The binder covers a mixed surface on a flavodoxin-like domain-containing protein from the Terrabacteria group: a helix with greasy and acidic side chains, a pair of exposed tryptophans, and several polar loops rich in glycine and serine.

Target sequence: MKKMLVVYYSWSNGNTKRIAEQLTNGTGADIARIETAEPYSGSHEDVVEQGKREVEAGFMPQINPISVNLADYDVIAIGTPTWWYTMAPAVLTFLTTNDFTGKTVIPFMTNGGWPGHVIKDMKENCKGAAFAHEMQIQFDSKGKDHLETSEEVITEWIGQINTDINK

The binder is a minibinder of 84 residues, and its starting sequence served as the first template.

Starting binder sequence: GLVELLEEIIEKVGSDPEVRKHGKAALAAAKDPKVSANELFKRLVKANQALARHYAKSKGGNRATAKEELDKLSFVVQLLDMRQ

Co-folded model of the target and the binder:
């Protein structure tokens, strides 16, 4: 049996957190949240504007240490919302400051209907990783709790991951 | 607002047939209260993609106009998408 961790960043409506928790509950994985040392503040519009500047600059905000040791895990699922067509800047920090040699990474992302190049960018920044079971999850562009990707697709995704980690 | 922005895009960049097509589809969706938020978002994304492709091939003064409109529409798309 392989030991699994779910690591995620989530902001605004918490949709990425919801998927991370669903994956964790379905697999029995451990879970860790990525947190920026300095939280985003201001209006939603202020954060969208700051996100633009950070993404365009390739900025890597300082993040708090996660509460677990990545060396203890064989499989790491990594979740991000979509910010300006790519991963959230905090996720870029997490990927670039860790070594994934010998690990299988499962990249997943949430979006409102435009996946951009999130998964591609995540894969390019995971040093040493093998990849499996990548997943794009779509939510309603206005609703924080309206999942457009069917629950059946998510259940199948989790089931495939369970099969692999339990072999 | 969004209707005025889409009208501006069509006026200033609608000589590009893809921008005109997708801009008009998004405008129609923005004006129709029966069109779902998700359908409106899909049309906004398509308009944004068309505008980005136009910008990529633009030169001279047309490039500055295309950039300005692309930035405005991209911000609207991200206001909606970053809620995830």
């Amino acid at each position: 049996m392989k030991k699994m961790l779910v690591v995620y960043y989530s902001w605004s409506n918490g949709n990425t957190k919801r998927i991370a928790e669903q994956l964790t509950n379905g697999t029995g994985a451990d879970i860790a949240r990525i947190e920026t040392a300095e939280p985003y503040s201001g209006s939603h519009e202020d954060v969208v504007e700051q996100g633009k500047r950070e993404v365009e600059a390739g900025f890597m905000p300082q993040i708090n240490p996660i509460s677990v040791n990545l060396a203890d895990y064989d499989v790491i699922a990594i979740g991000t919302p979509t910010w300006w067509y790519t991963m959230a800047p905090a996720v870029l920090t997490f990927l670039t400051t860790n070594d994934f040699t010998g690990k299988t990474v499962i990249p997943f992302m949430t979006n409102g209907g435009w996946p951009g190049h999130v998964i591609k960018d995540m894969k390019e920044n995971c040093k040493g990783a093998a990849f499996a079971h990548e997943m794009q999850i779509q939510f309603d562009s206005k609703g924080k709790d309206h999942l457009e990707t069917s629950e059946e697709v998510i259940t199948e995704w989790i089931g495939q991951i369970n099969t692999d980690i339990n072999k | 607002g969004l209707v005025e922005l889409l009208e501006e895009i069509i006026e200033k960049v609608g000589s590009d047939p893809e921008v005109r097509k997708h801009g008009k589809a998004a405008l129609a969706a923005a004006k129709d209260p029966k069109v779902s938020a998700n359908e409106l978002f899909k049309r906004l994304v398509k308009a944004n993609q068309a505008l980005a492709r136009h910008y990529a091939k633009s030169k001279g003064g047309n490039r500055a106009t295309a950039k300005e409109e692309l930035d405005k529409l991209s911000f609207v798309v991200q206001l909606l998408d970053m809620r995830q």

Every structure and every outcome below was computed, not measured, so any effect on binding is a prediction drawn from models.

Two binder helices did most of the work. In helix 3, the binder's A37 and F41 met the target's loops around S141 and G112, while V45 and Q49 lay against the target's W114. In helix 4, F75 and L79 covered the target helix carrying E45 and V48, Q78 bonded to the backbone of W84, and D81 bonded to the backbone of G112. At the binder's C-terminal end, R83 and Q84 ran beside the target's S12, N13 and N15.

The first variant carried F75V/R83W. It was far inferior to the template by the score, and the template stayed unchanged. In the template, F75 lay against the target's E45, V48, E49 and W84, while R83 bonded through its backbone to S12 and N13 and rested on H44. The variant's model settled on no reliable placement, so there were no new contacts to compare. Valine's smaller side chain probably fills less of the space beside V48 and W84, but R83W changed too, and the two effects cannot be separated.

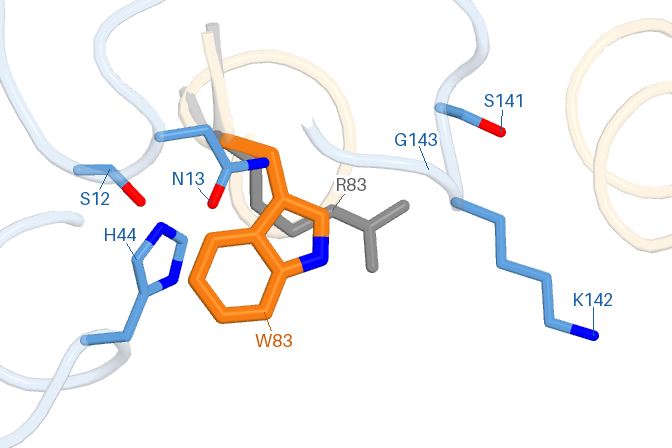
R83W in close-up, with the old side chain in gray, the new one in orange, and target residues S12, N13, H44, S141, K142 and G143 in blue. Only one of the repeated predictions is pictured each time, with dashes for its possible hydrogen bonds; the text counts only contacts that most of the models share.

The next variant, built on the same template, combined F75W/Q78G. Its predicted affinity fell a long way, and neither mutation was kept. Q78 had bonded to the backbone of the target's W84 and lain against its ring; glycine has no side chain to do either. Tryptophan at 75 is aromatic like phenylalanine but bulkier. Again the model gave no dependable pose, so the likely loss at 78 remains an inference, and the share owed to F75W is unknown.

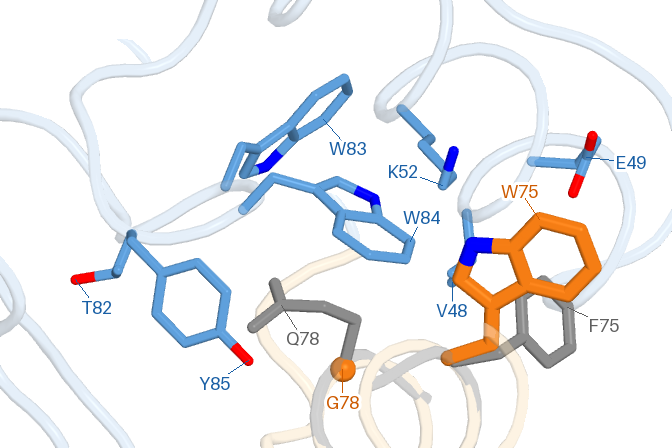
F75W and Q78G laid onto the earlier design's pose, with target residues V48, E49, K52, T82, W83, W84 and Y85.

A37D/Q78N followed, still on the starting design. This variant was superior by the score and became the new template, carrying D37 and N78 forward. A37 had touched the target's K142 and bonded to S141 through its backbone; D37 kept both contacts and added a salt bridge to K142. N78 kept Q78's bond to the backbone of W84 and gained contact and a hydrogen bond with Y85. Opposite charges at 37 and a retained amide at 78 plausibly helped, though the pair was not split. Some contacts were lost elsewhere, including Q84's bond to the backbone of D140.

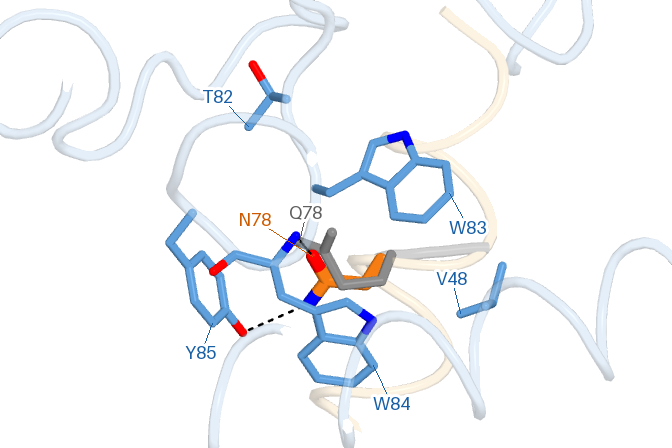
Q78N in close-up, with target residues V48, T82, W83, W84 and Y85.

The new template was then given F75L/Q84L. Predicted affinity fell, so F75 and Q84 were retained. L75 touched the target's W84 but gave up F75's contacts with E45, V48 and E49. At the C-terminal end, Q84 had bonded to N15 through both its side chain and its backbone; L84 lost both bonds and lay against N111 and F139 instead. A likely reason is that leucine's nonpolar side chain cannot replace the amide's hydrogen bond, but F75L may have contributed as well.

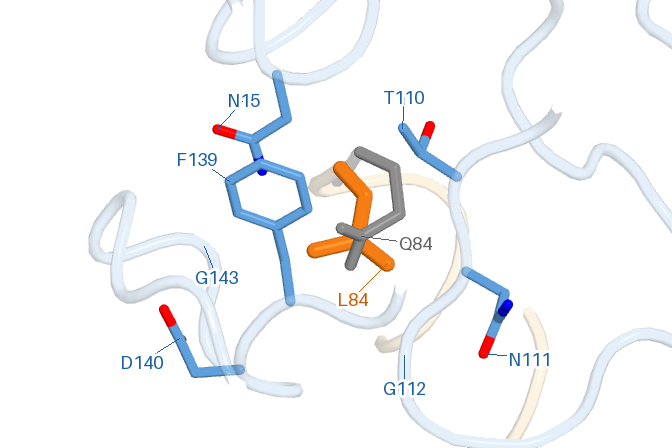
Q84L in close-up, with target residues N15, T110, N111, G112, F139, D140 and G143.

L80N/Q84L came next, pairing a second Q84L with a change on helix 4. The variant was inferior by the score, and the template did not change. L80 had rested on the target's K142; N80 kept that contact and bonded to the backbone of S141. This time L84 formed several backbone bonds, to S10, N15 and T16, but the side-chain bond from Q84 to N15 was gone, as were R83's backbone bonds to S12 and N13. The losses may have outweighed the gains, though the contacts do not settle it.

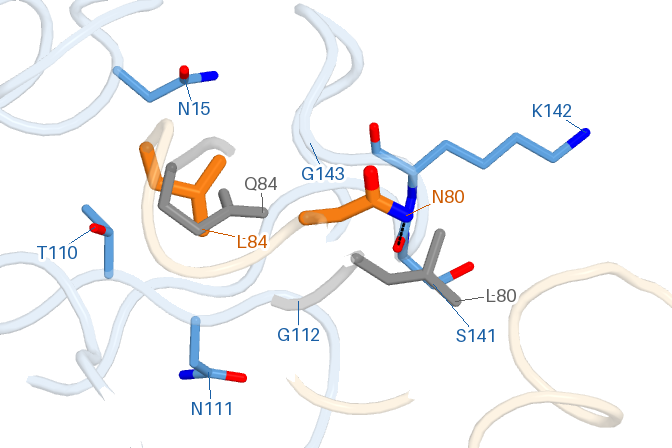
L80N and Q84L in close-up, with target residues N15, T110, N111, G112, S141, K142 and G143.

L80R was tested by itself on that template. Predicted affinity fell, and L80 stayed in place. The arginine side chain bonded to the backbone of the target's S141, while L80's contact with K142 disappeared. One polar contact had replaced one nonpolar contact, and that exchange alone does not explain the result.

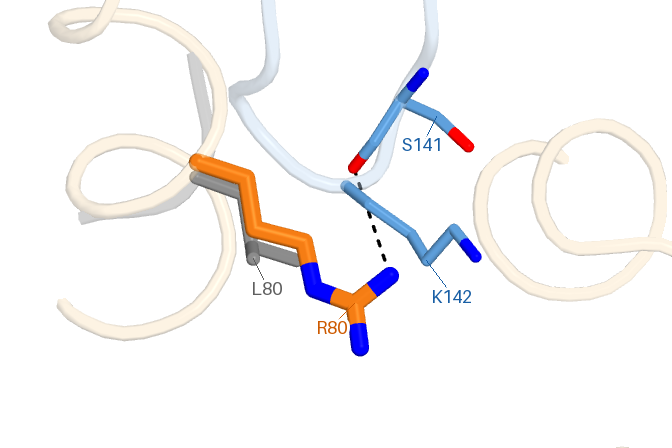
L80R in close-up, with target residues S141 and K142.

D81N was another single mutation on helix 4. The variant was superior by the score, and N81 joined the template. D81 had made one side-chain bond, to the backbone of the target's G112. N81 kept it, added bonds to the backbone of G113 and W114, and lay against W114. The neutral amide probably suits this polar stretch of backbone better than a negatively charged carboxylate does. N38 lost its bond to S141 in the same model, so the gain was not free of cost.

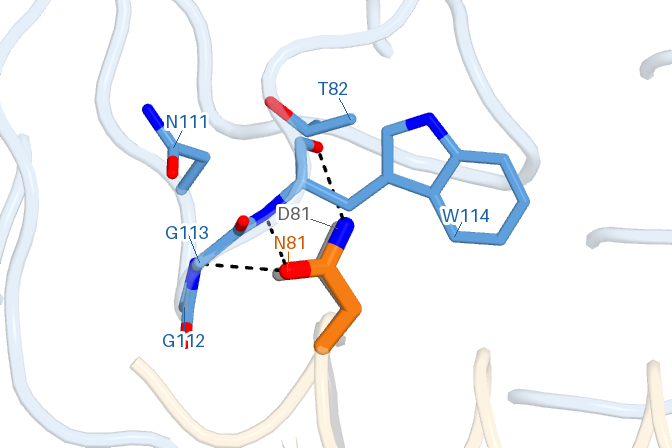
D81N in close-up, with target residues T82, N111, G112, G113 and W114.

With N81 in place, V45N was tried on helix 3. It was inferior by the score, so V45 remained. Both side chains touched the target's W114, but around N45 the neighboring N48 and V77 lost their own contact with that tryptophan, and N81 lost its bond to the backbone of G113. N48 did bond to Y85 instead. A polar amide is probably a poorer partner than valine for the broad aromatic face of W114.

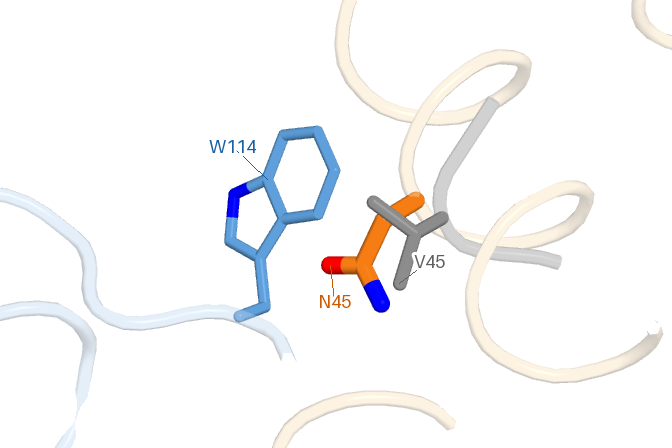
V45N in close-up, with target residue W114.

F41M/L80R brought R80 back, now alongside N81 and a new residue at 41. Predicted affinity rose, and both mutations entered the template. F41 had touched the target's G112, G113, W114 and S141; M41 kept all but W114. R80 now bonded to S141 and lay against it, where L80 had made only slight contact. D37 shifted too: it gave up its salt bridge to K142 and bonded to S141, although this left it near the like-charged D140. L80R alone had scored worse on an earlier template, so its value may depend on its surroundings, but F41M was never tested alone and the source of the gain is open.

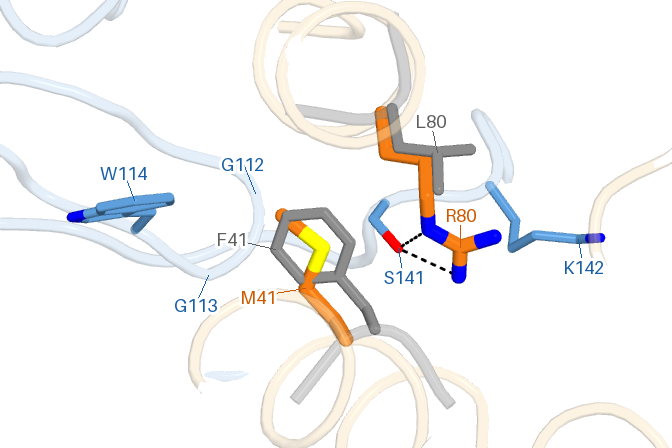
F41M and L80R in close-up, with target residues G112, G113, W114, S141 and K142.

N81D then put the original aspartate back into the current template. The variant was far inferior by the score, and N81 was kept. D81 held only the bond to the backbone of the target's G112, losing those to G113 and W114 along with the contact against W114. D37 regained its salt bridge to K142, yet the prediction still dropped sharply. Together with D81N, this supports the inference that a negative charge is a poor fit here.

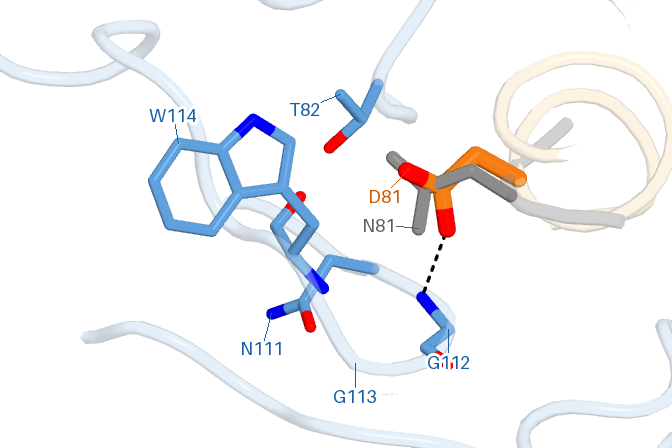
N81D in close-up, with target residues T82, N111, G112, G113 and W114.

F75Y/L79Y placed two tyrosines on the face of helix 4 that meets the target helix. Predicted affinity fell, and the template was left as it was. Y75 still touched V48 and E49 but not E45; Y79 kept its backbone bond to H44 but lost contact with V48. The added polar hydroxyls may suit the nonpolar surface of V48 less well, though the trial cannot say which tyrosine mattered more. N48 and V77 also lost contact with W114.

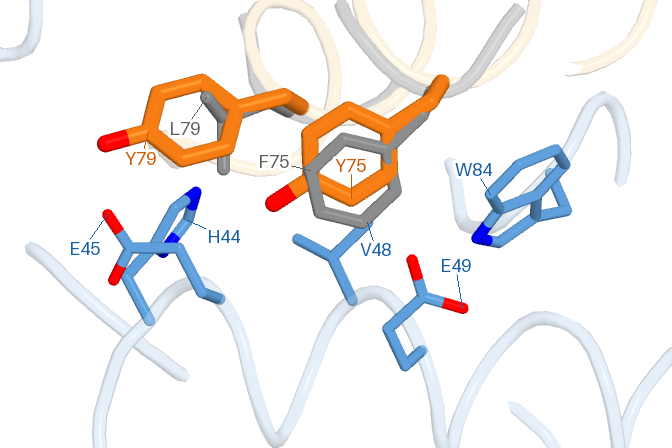
F75Y and L79Y in close-up, with target residues H44, E45, V48, E49 and W84.

D37E/M41I altered two helix 3 positions at once. This variant was far inferior by the score, and D37 and M41 stayed. E37 restored a salt bridge to the target's K142 and was no longer close to D140, but it lost the bond to the backbone of S141. I41 touched only G113, where M41 had also reached G112 and S141. Isoleucine's shorter, branched side chain may cover these loops less well than methionine's. R80 also lost its bond to S141, and the two mutations cannot be judged apart.

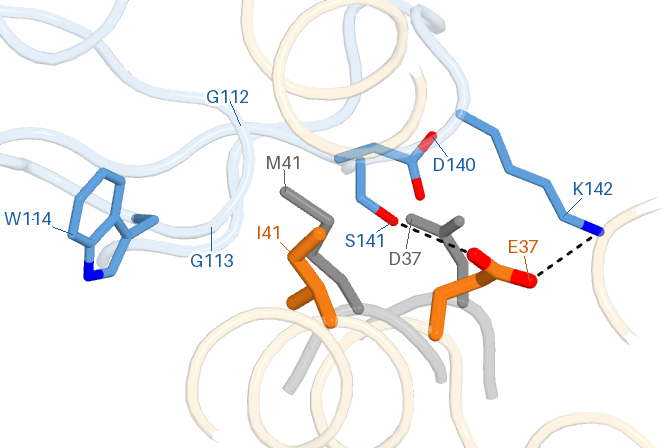
D37E and M41I in close-up, with target residues G112, G113, W114, D140, S141 and K142.

N81Q kept the amide but made the side chain longer. The variant was level with the template by the score, so N81 was retained. Q81 bonded to the backbone of G112, G113 and W114 just as N81 had, and touched G112 as well as W114. The unchanged prediction fits the idea that a neutral amide matters more here than its exact reach.

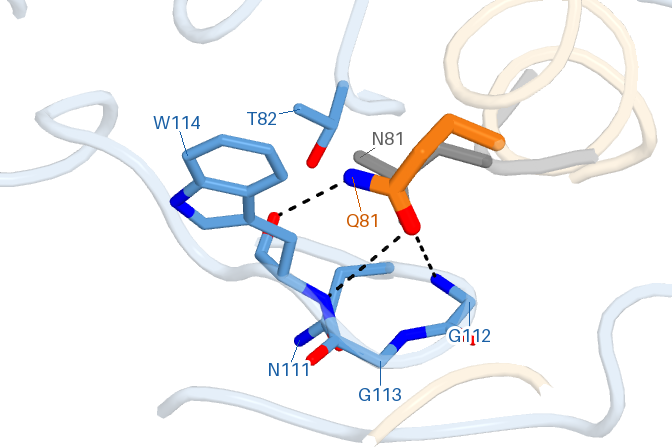
N81Q in close-up, with target residues T82, N111, G112, G113 and W114.

N81K/Q84T changed the same position again, together with the C-terminal glutamine. Predicted affinity fell steeply, and neither mutation was adopted. K81 replaced the neutral amide with a positive charge; T84 replaced a longer amide that had bonded to the target's N15. The model offered no trustworthy pose. Loss of both amides is a reasonable suspect, but their separate effects are unknown.

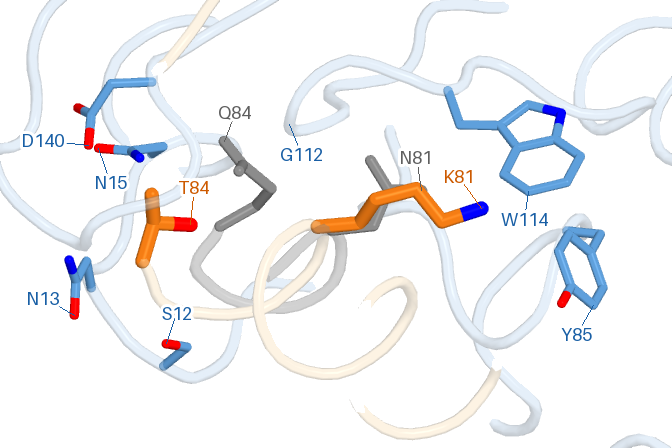
N81K and Q84T laid onto the earlier design's pose, with target residues S12, N13, N15, Y85, G112, W114 and D140.

R83L/Q84Y changed the C-terminal pair. It was far inferior by the score, and the template stood. L83 still touched the target's H44, K142 and G143, and its backbone bonded to S12 and N13 instead of N15. Y84 touched N15, N111 and G112 but lost every hydrogen bond Q84 had made: the side-chain bond to N15 and the backbone bonds to G14, N15 and T16. That loss is the likelier cause, although R83L cannot be cleared.

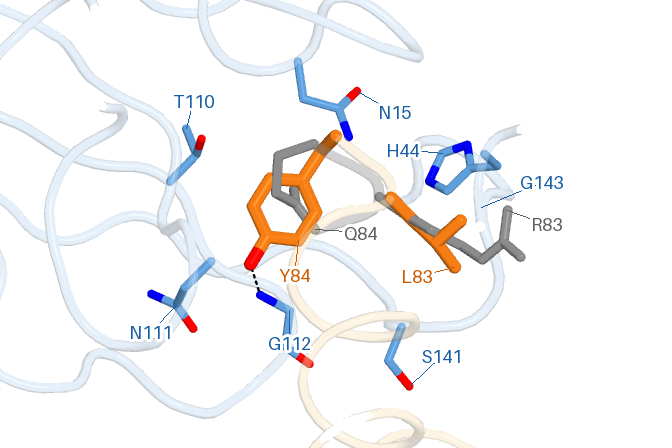
R83L and Q84Y in close-up, with target residues N15, H44, T110, N111, G112, S141 and G143.

The best design overall was therefore the template formed by F41M/L80R, which carried A37D, F41M, Q78N, L80R and D81N. By the score it was far superior to the starting design.

Final binder sequence: GLVELLEEIIEKVGSDPEVRKHGKAALAAAKDPKVSDNELMKRLVKANQALARHYAKSKGGNRATAKEELDKLSFVVNLRNMRQ

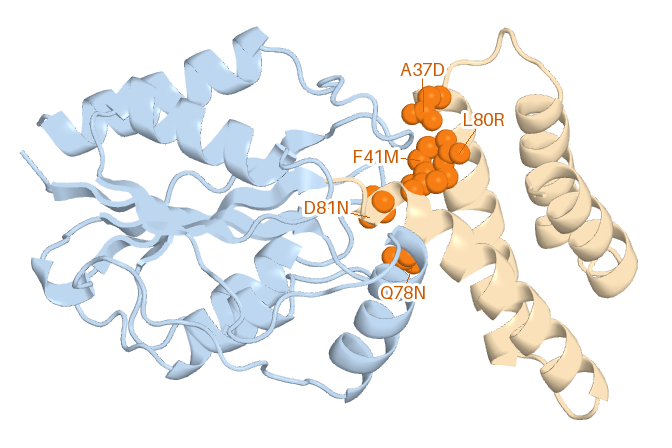
The whole final complex, with the target in pale blue, the binder in pale orange, and the side chains that differ from the start shown as orange spheres.

What this target wants, as far as the predictions go, is a binder that matches each patch in kind. The clearest lesson is at binder position 81, facing the backbone of G112, G113 and W114: the predictions favor a neutral amide, with asparagine and glutamine about equal. Aspartate was worse in both directions of the test, and lysine failed in a pair. Position 45, against W114, favors nonpolar valine over asparagine, which was tested alone.

Other lessons are less certain because mutations came together. Phenylalanine at 75 is favored beside E45, V48 and E49; valine, leucine, tyrosine and tryptophan all appeared in losing pairs. Leucine at 79 suits the same helix, and tyrosine there lost in a pair. At 84, glutamine's bonds with N15 look worth keeping, since leucine, threonine and tyrosine all came with losses. Arginine at 83 is best left alone for now, though no variant tested it singly. At 78, a short amide that reaches both W84 and Y85 is favored, and glycine is best avoided.

Around S141 and K142, the predictions favor aspartate at 37, methionine at 41 and arginine at 80 as a set. Arginine at 80 lost when introduced alone into an earlier template, so it should not be treated as a general improvement. The safest course is to keep the nonpolar contacts on V48 and W114, keep amides where the target offers polar backbone, and avoid placing a charge at 81.